The target is the GDSL esterase/lipase At5g45960-like protein of Rhododendron vialii.

Target sequence: MVRTPKEGLWVQGARKFAVNGLPPLGCIPIGITKLPPNPENTKPVKNSKCKCLEYVNDISQEFNSLLQEKLQDLESILSETKIAYIDFEESLLDAIQNPNSYGFNEVNKGCCGTGLTEIGINRTGTTPICVDASKYVFWDAAHPTEKTNEIIFTSNLPAIDDLIGN

Starting nanobody, numbered sequentially like the target: QVQLQESGGGLVQAGGSLRLSCAASGSISSLSIMGWYRQAPGKQRELVAAIALHEVTIYANSVKGRFTISRDNAANTVYLQMNSLKPEDTAVYYCNVYDFGFFFPVSEYWGQGTQVTVSS

In silico complex, binder last:
Amino acid sequence: MVRTPKEGLWVQGARKFAVNGLPPLGCIPIGITKLPPNPENTKPVKNSKCKCLEYVNDISQEFNSLLQEKLQDLESILSETKIAYIDFEESLLDAIQNPNSYGFNEVNKGCCGTGLTEIGINRTGTTPICVDASKYVFWDAAHPTEKTNEIIFTSNLPAIDDLIGN
Amino acid sequence: QVQLQESGGGLVQAGGSLRLSCAASGSISSLSIMGWYRQAPGKQRELVAAIALHEVTIYANSVKGRFTISRDNAANTVYLQMNSLKPEDTAVYYCNVYDFGFFFPVSEYWGQGTQVTVSS
């Protein structure tokens, strides 16, 4: 099907949505800080403070698989709706595993406070903030920085293009 | 809301260079991605390069090392420097903005396209 380009403004009648998947929850600083490193053992495991808790990542992976299936079902039912799935799991893992490729030098804690437990809106009265948030994957213990969000959305452009391609 | 004005296309011999520019008028949010797409005759439109506010970039493999995307955030203008051009780069090049403001719905804007022709 041939599609005509629009001159700087596009509204087609189909509603277009981007739905974020869960990040790899085992890599989120508060998850690593608060959850046991081994689900079978409540005792701390020495040197088990790896960056990510894989058993927790398995949970978010299963959720994301089910989410994608349900989004496909929903799109097939809603004939005027297109839904792009934004893969936070793969994109965030790449940023954590290859930080120099993105100019990051802190992937294990957030910019705000200690970066290990702080969650929520930015209260800057007495809470320390890092010097340059663009060097951090995480803003706080759970939320990505603005730069990290840009990385995630740019890496998902093929899914977004599929959304607008029809 | 947003209008895109493209310029810089034309005819060039293989090995040459061109610089495309695209100025966006209107309001663009801080979570926006500006980019260049191209469509050759008989082919689907494909991403060439895109850039976000903090200069996070993505390039098609076929243009890496030859093309450079840049962005002037104060002017809401995106540029594509195309070096070492090949005949297979011949296409209509479209400027694009995706604006992800609050996550529903996604706003998209496209320019009219500018022809780039690379002769052998």

All structures and effects on binding described here come from computer prediction, not from laboratory measurement.

## Mutant 1

Ile33Val + Tyr98Thr shrinks side chains in the binder's CDR1 and CDR3. The starting design, the first reference, has no reliably modelled position on the target, so neither original residue has known partners. The mutant's complex is predicted to be looser than the reference's. Its placement is also uncertain, leaving the loss unexplained.

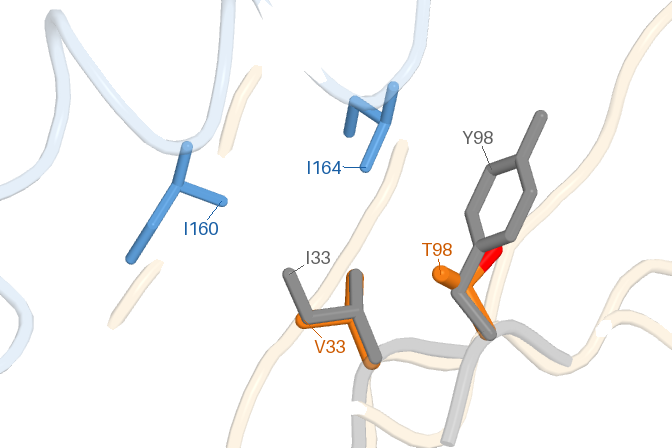
Ile33Val + Tyr98Thr near target Ile160 and Ile164, with old side chains gray, new ones orange and target residues blue. Throughout, dashed lines are the polar contacts of just the one model drawn; only those that persist from model to model count as bonds in the text.

## Mutant 2

Val56Thr + Ile58His makes two hydrophobic CDR2 residues, neither with established contacts, more polar. Introduce the pair and predicted binding declines. No dependable interface emerges to show why.

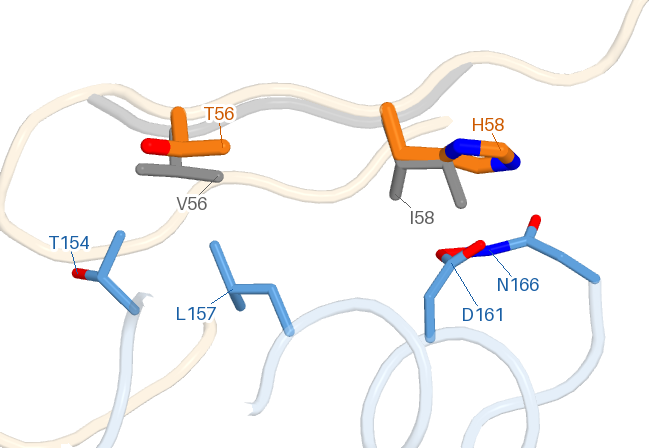
Val56Thr + Ile58His near target Thr154, Leu157, Asp161 and Asn166.

## Mutant 3

Ile33Phe + Ala52Asp puts an aromatic ring in CDR1 and a negative charge in CDR2, again at sites without known partners. The prediction: a worse binder. Its docking is too uncertain to implicate either mutation.

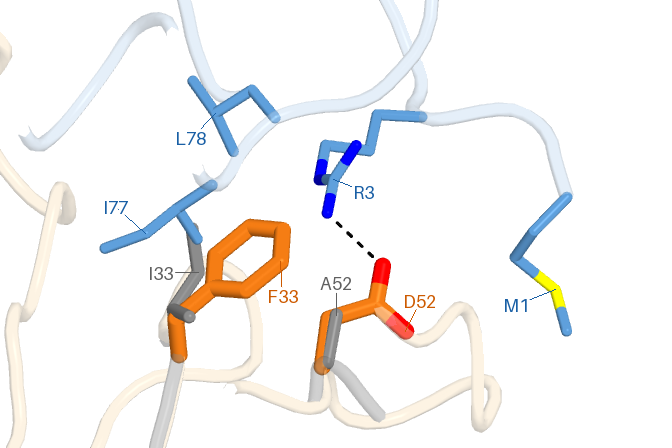
Ile33Phe + Ala52Asp near target Met1, Arg3, Ile77 and Leu78.

## Mutant 4

Leu31Trp + Val56Pro adds bulk to CDR1 and constrains the CDR2 backbone. What the old residues touch is unknown. Put simply, this binder is expected to stick less tightly, and it too finds no convincing site.

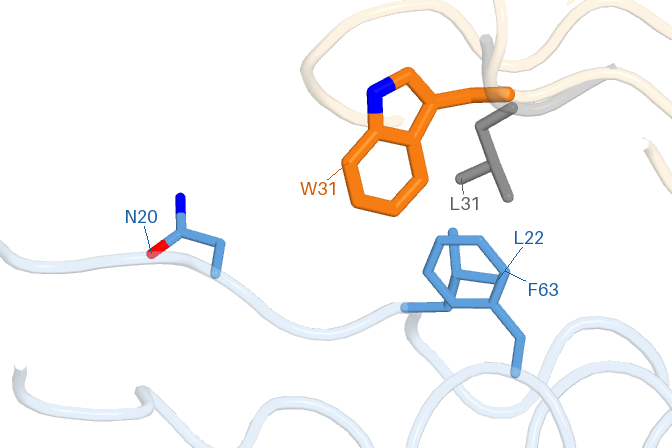
Leu31Trp near target Asn20, Leu22 and Phe63.

## Mutant 5

Ile33Val + His54Phe trims CDR1 and replaces a polar CDR2 ring with a nonpolar one. Neither original residue can be placed against the target. The modelled complex is likely looser than with the reference, which remains the starting design. There are no trustworthy contacts to interpret.

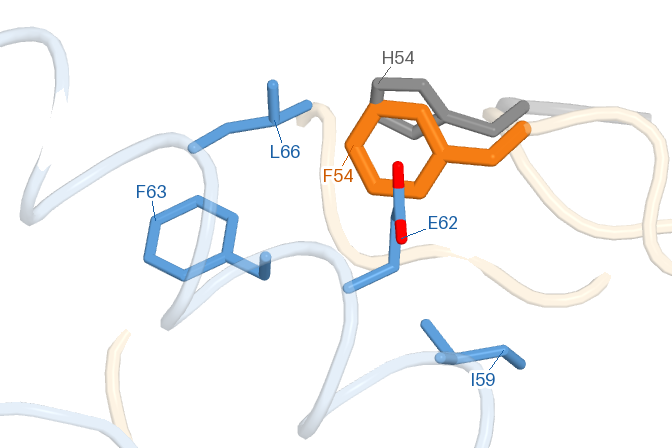
His54Phe near target Ile59, Glu62, Phe63 and Leu66.

## Mutant 6

Leu53Arg + Phe104Gly replaces hydrophobic residues of unknown role in CDR2 and CDR3. Introduce both and the result is a large improvement in predicted binding, making this the new reference.

The binder now has a credible orientation. Its Arg53 makes a backbone hydrogen bond to target Glu150, while its Gly104 pairs backbone to backbone with target Ala18. Arginine may suit the acidic surroundings, and glycine may let CDR3 bend closer, but their contributions cannot be separated.

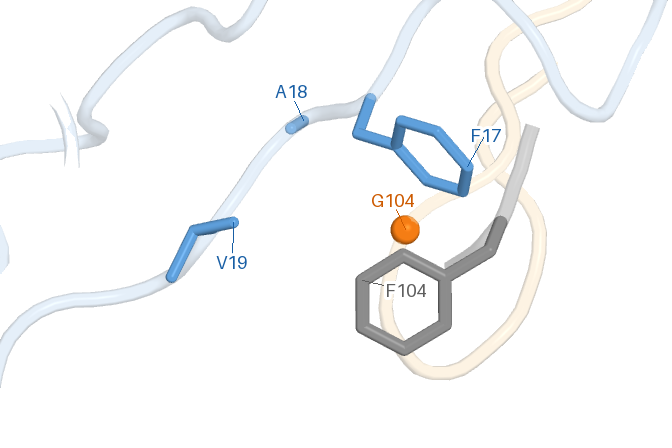
Phe104Gly near target Phe17, Ala18 and Val19.

## Mutant 7

Ser30Arg + Arg53Trp alters CDR1 and CDR2. In the reference, Ser30 grazes target Glu146 and Glu150, and Arg53 has its backbone bond to Glu150. The predicted result: a far worse binder, without a defined orientation. Arginine might seem a natural partner for the glutamates, but either bulky newcomer could disturb the loops' fit.

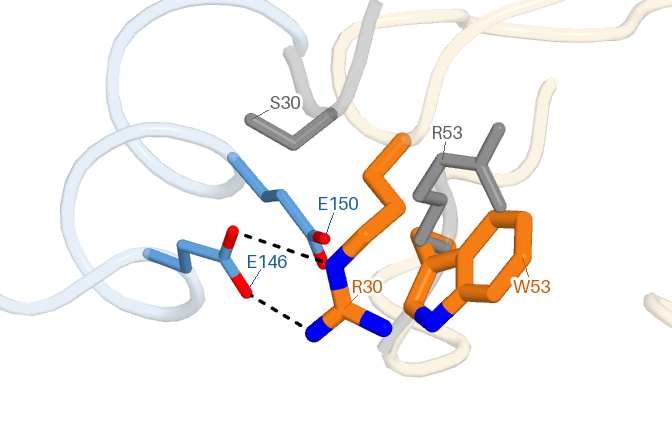
Ser30Arg + Arg53Trp near target Glu146 and Glu150.

## Mutant 8

Tyr98Phe + Glu108Asp removes a hydroxyl and shortens an acid, both in CDR3. Tyr98 rests against target Leu157, Ile160 and Asp161 and hydrogen-bonds to Asp161; Glu108 forms a salt bridge with target Lys16. In short, the mutant is predicted to hold on far less tightly and can no longer be placed reliably. Phenylalanine cannot supply the hydroxyl's bond, a plausible cause, though the shorter acid might also contribute.

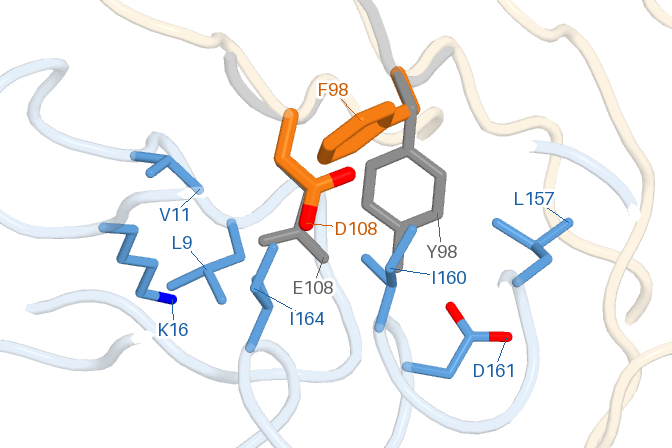
Tyr98Phe + Glu108Asp overlaid on the reference pose, near target Lys16, Leu157, Ile160 and Asp161.

## Mutant 9

Ala52Leu + Ile58Leu changes CDR2, where Ala52 sits against target Glu150 and Ile58 against target Thr154 and Pro158. The complex is predicted to be much looser than the reference's, with no settled arrangement. If alanine already fills the space beside Glu150, leucine would crowd it, although the altered branching at 58 may matter too.

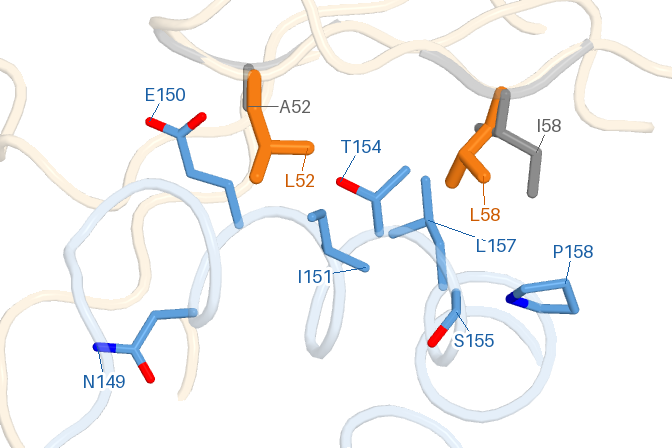
Ala52Leu + Ile58Leu overlaid on the reference pose, near target Glu150, Thr154 and Pro158.

## Mutant 10

Ile58His + Tyr98Phe revisits the binder residue touching target Thr154 and Pro158 and the one bonded to target Asp161. Make these changes and predicted binding falls steeply, leaving the docking unresolved. Both mutants containing Phe98 fare badly, which suggests that Asp161 needs a polar partner, though neither tests that mutation alone.

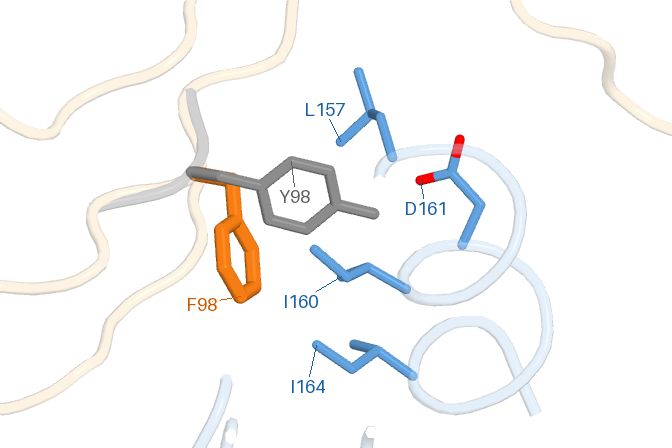
Tyr98Phe overlaid on the reference pose, near target Leu157, Ile160, Asp161 and Ile164.

## Mutant 11

Val56Ile + Tyr98Lys enlarges one side chain and makes another positive. Val56 lies against target Lys147, Glu150, Ile151 and Thr154, while Tyr98 contacts Leu157 and Ile160 and bonds to Asp161. The prediction: a better binder, and the new reference.

Ile56 keeps valine's partners and also reaches target Tyr102. Lys98 still touches Leu157 and Ile160 and forms a salt bridge with Asp161. Its hydrocarbon stem and charged tip appear well matched to this mixed surface, though either mutation could drive the gain.

The binder also shifts. Its Gly104 and Val106 lose backbone bonds to target Ala18 and Lys16, and its Pro105 moves from target Phe17 to Ile160. Its Glu108 gains a hydrogen bond to target Asn166 but approaches the like-charged Asp161.

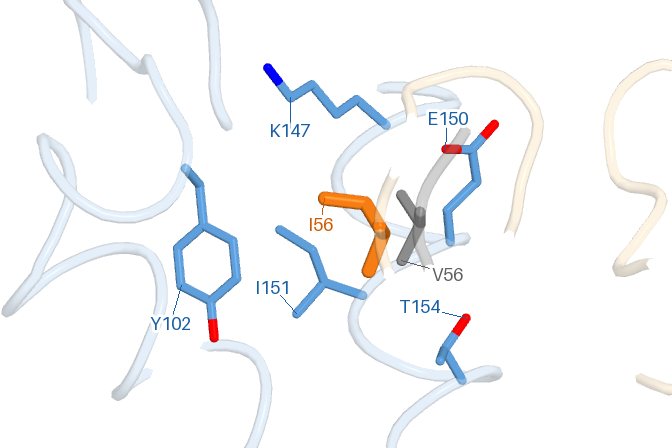
Val56Ile near target Tyr102, Lys147, Glu150, Ile151 and Thr154.

## Mutant 12

Arg53Ser + Ile56Arg moves an arginine along CDR2. Arg53 makes the backbone bond to target Glu150, and Ile56 nestles among target Tyr102, Lys147, Glu150, Ile151 and Thr154. Put simply, the mutant is expected to stick far less tightly. No reliable pose survives. A long cation probably fits poorly in a partly hydrophobic site beside Lys147, and losing Arg53 may add to the cost.

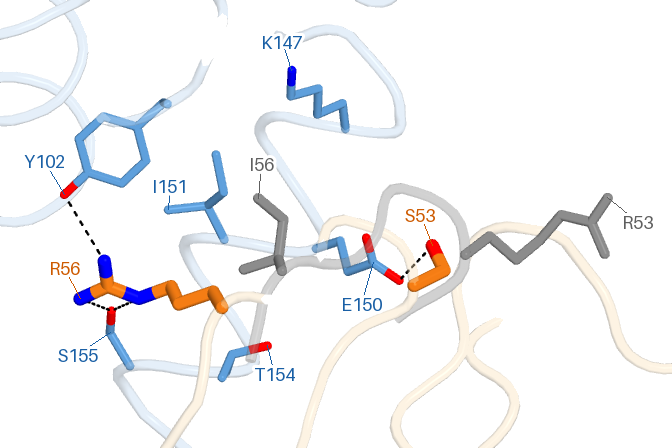
Arg53Ser + Ile56Arg near target Tyr102, Lys147, Glu150, Ile151 and Thr154.

## Mutant 13

Ile58Lys + Glu108Asp adds a charge to CDR2 and shortens the CDR3 acid. Ile58 now touches only target Thr154; Glu108 bonds to target Asn166 and lies near Asp161. The modelled complex is likely tighter than with the reference, so both mutations are carried forward.

Lys58 spans Thr154 and target Pro158. Asp108 keeps the Asn166 bond, meets target Ile164 and no longer crowds Asp161, which may relieve repulsion. The same mutation appears in the poorly performing mutant 8, but there it accompanies Phe98 and replaces a glutamate paired with Lys16.

The pose adjusts again, further blurring the credit. Binder Leu31, Ile33 and His54 gain contact with target Pro5, Leu157 and Glu146, respectively, while binder Pro105 leaves Ile160.

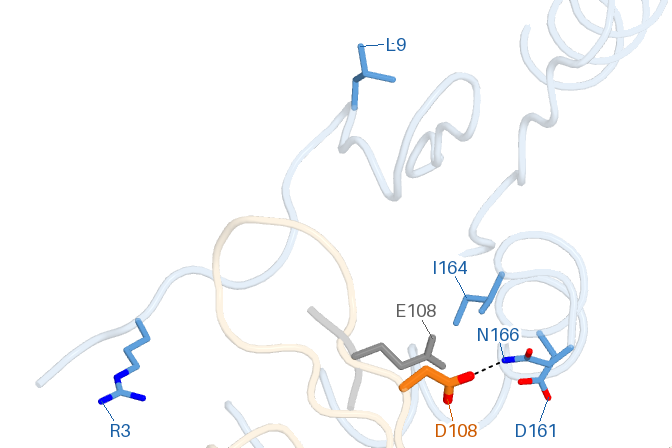
Glu108Asp near target Arg3, Leu9, Asp161, Ile164 and Asn166.

## Mutant 14

Arg53His + His54Lys changes adjacent CDR2 residues that both make backbone bonds to target Glu150. His54 also hydrogen-bonds to it through its side chain and lies against target Glu146 and Lys147. Introduce the pair and predicted binding declines.

The backbone bonds and the packing at 54 persist, but Lys54 does not reproduce histidine's side-chain bond. Binder Ser30 also loses a hydrogen bond to Glu146, and binder Leu31 loses touch with target Pro5 and Glu150. Precise geometry seems to count for more here than simply placing a positive charge near acids.

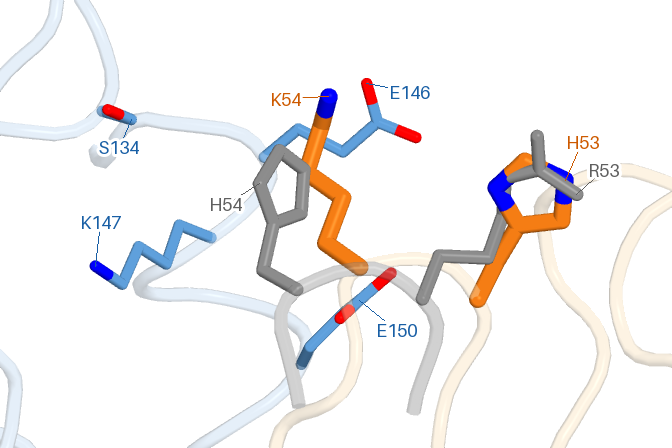
Arg53His + His54Lys near target Ser134, Glu146, Lys147 and Glu150.

## Mutant 15

Ala52Arg + Ile56Leu replaces the small residue against target Glu150 and reshapes the one contacting target Tyr102, Lys147, Glu150, Ile151 and Thr154. The forecast: a far worse binder, with no dependable placement. Arginine may be too large at 52 despite its complementary charge, and leucine may fit less well than the β-branched isoleucine.

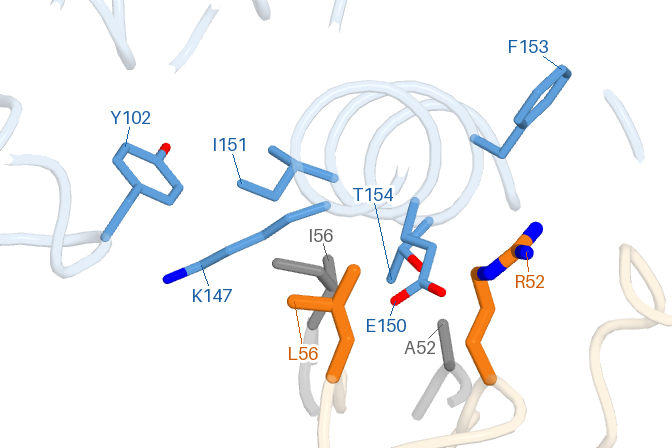
Ala52Arg + Ile56Leu near target Tyr102, Lys147, Glu150, Ile151, Phe153 and Thr154.

## What the target favors

The best design is mutant 13, which carries Leu53Arg + Val56Ile + Ile58Lys + Tyr98Lys + Phe104Gly + Glu108Asp. It is predicted to bind far better than the start, through a confidently modelled interface.

Final sequence: QVQLQESGGGLVQAGGSLRLSCAASGSISSLSIMGWYRQAPGKQRELVAAIARHEITKYANSVKGRFTISRDNAANTVYLQMNSLKPEDTAVYYCNVKDFGFFGPVSDYWGQGTQVTVSS

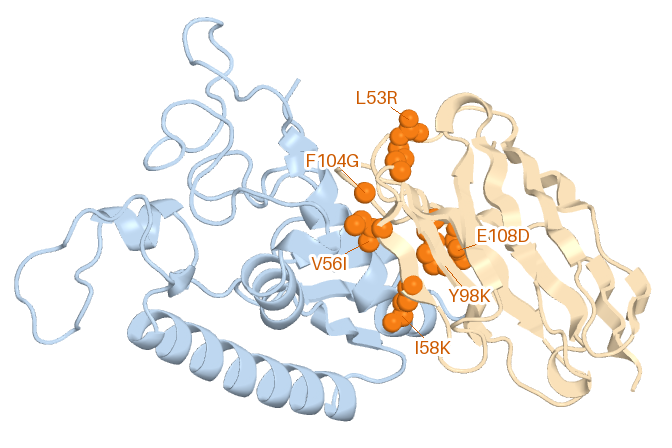
The final complex, with the target pale blue, the binder pale orange and side chains that differ from the start as orange spheres.

The predictions favor a binder that follows the target's helical surface from Glu146 to Ile164. Because mutations come in pairs, individual preferences remain inferences.

Around target Glu150, the favored CDR2 has a small Ala52, Arg53 with its backbone bond, and a hydrogen-bonding His54. Position 56 suits a β-branched hydrophobe reaching target Tyr102 and Ile151, and 58 accepts a flexible lysine across Thr154 and Pro158. In CDR1, Ser30 bonds to target Glu146, while hydrophobic Leu31 and Ile33 cover Phe153.

Target Asp161 is best served by polar partners: a salt bridge from binder Lys98 and a hydrogen bond from framework Tyr37. Further along CDR3, Phe100 and Gly104 make backbone bonds to target Lys6, Val106 makes one to Gln12, and the short Asp108 bonds to Asn166.

The predictions argue against enlarging position 52, replacing Arg53 or His54, putting polar residues, proline or leucine at 56, and leaving position 98 without a polar group long enough to reach target Asp161.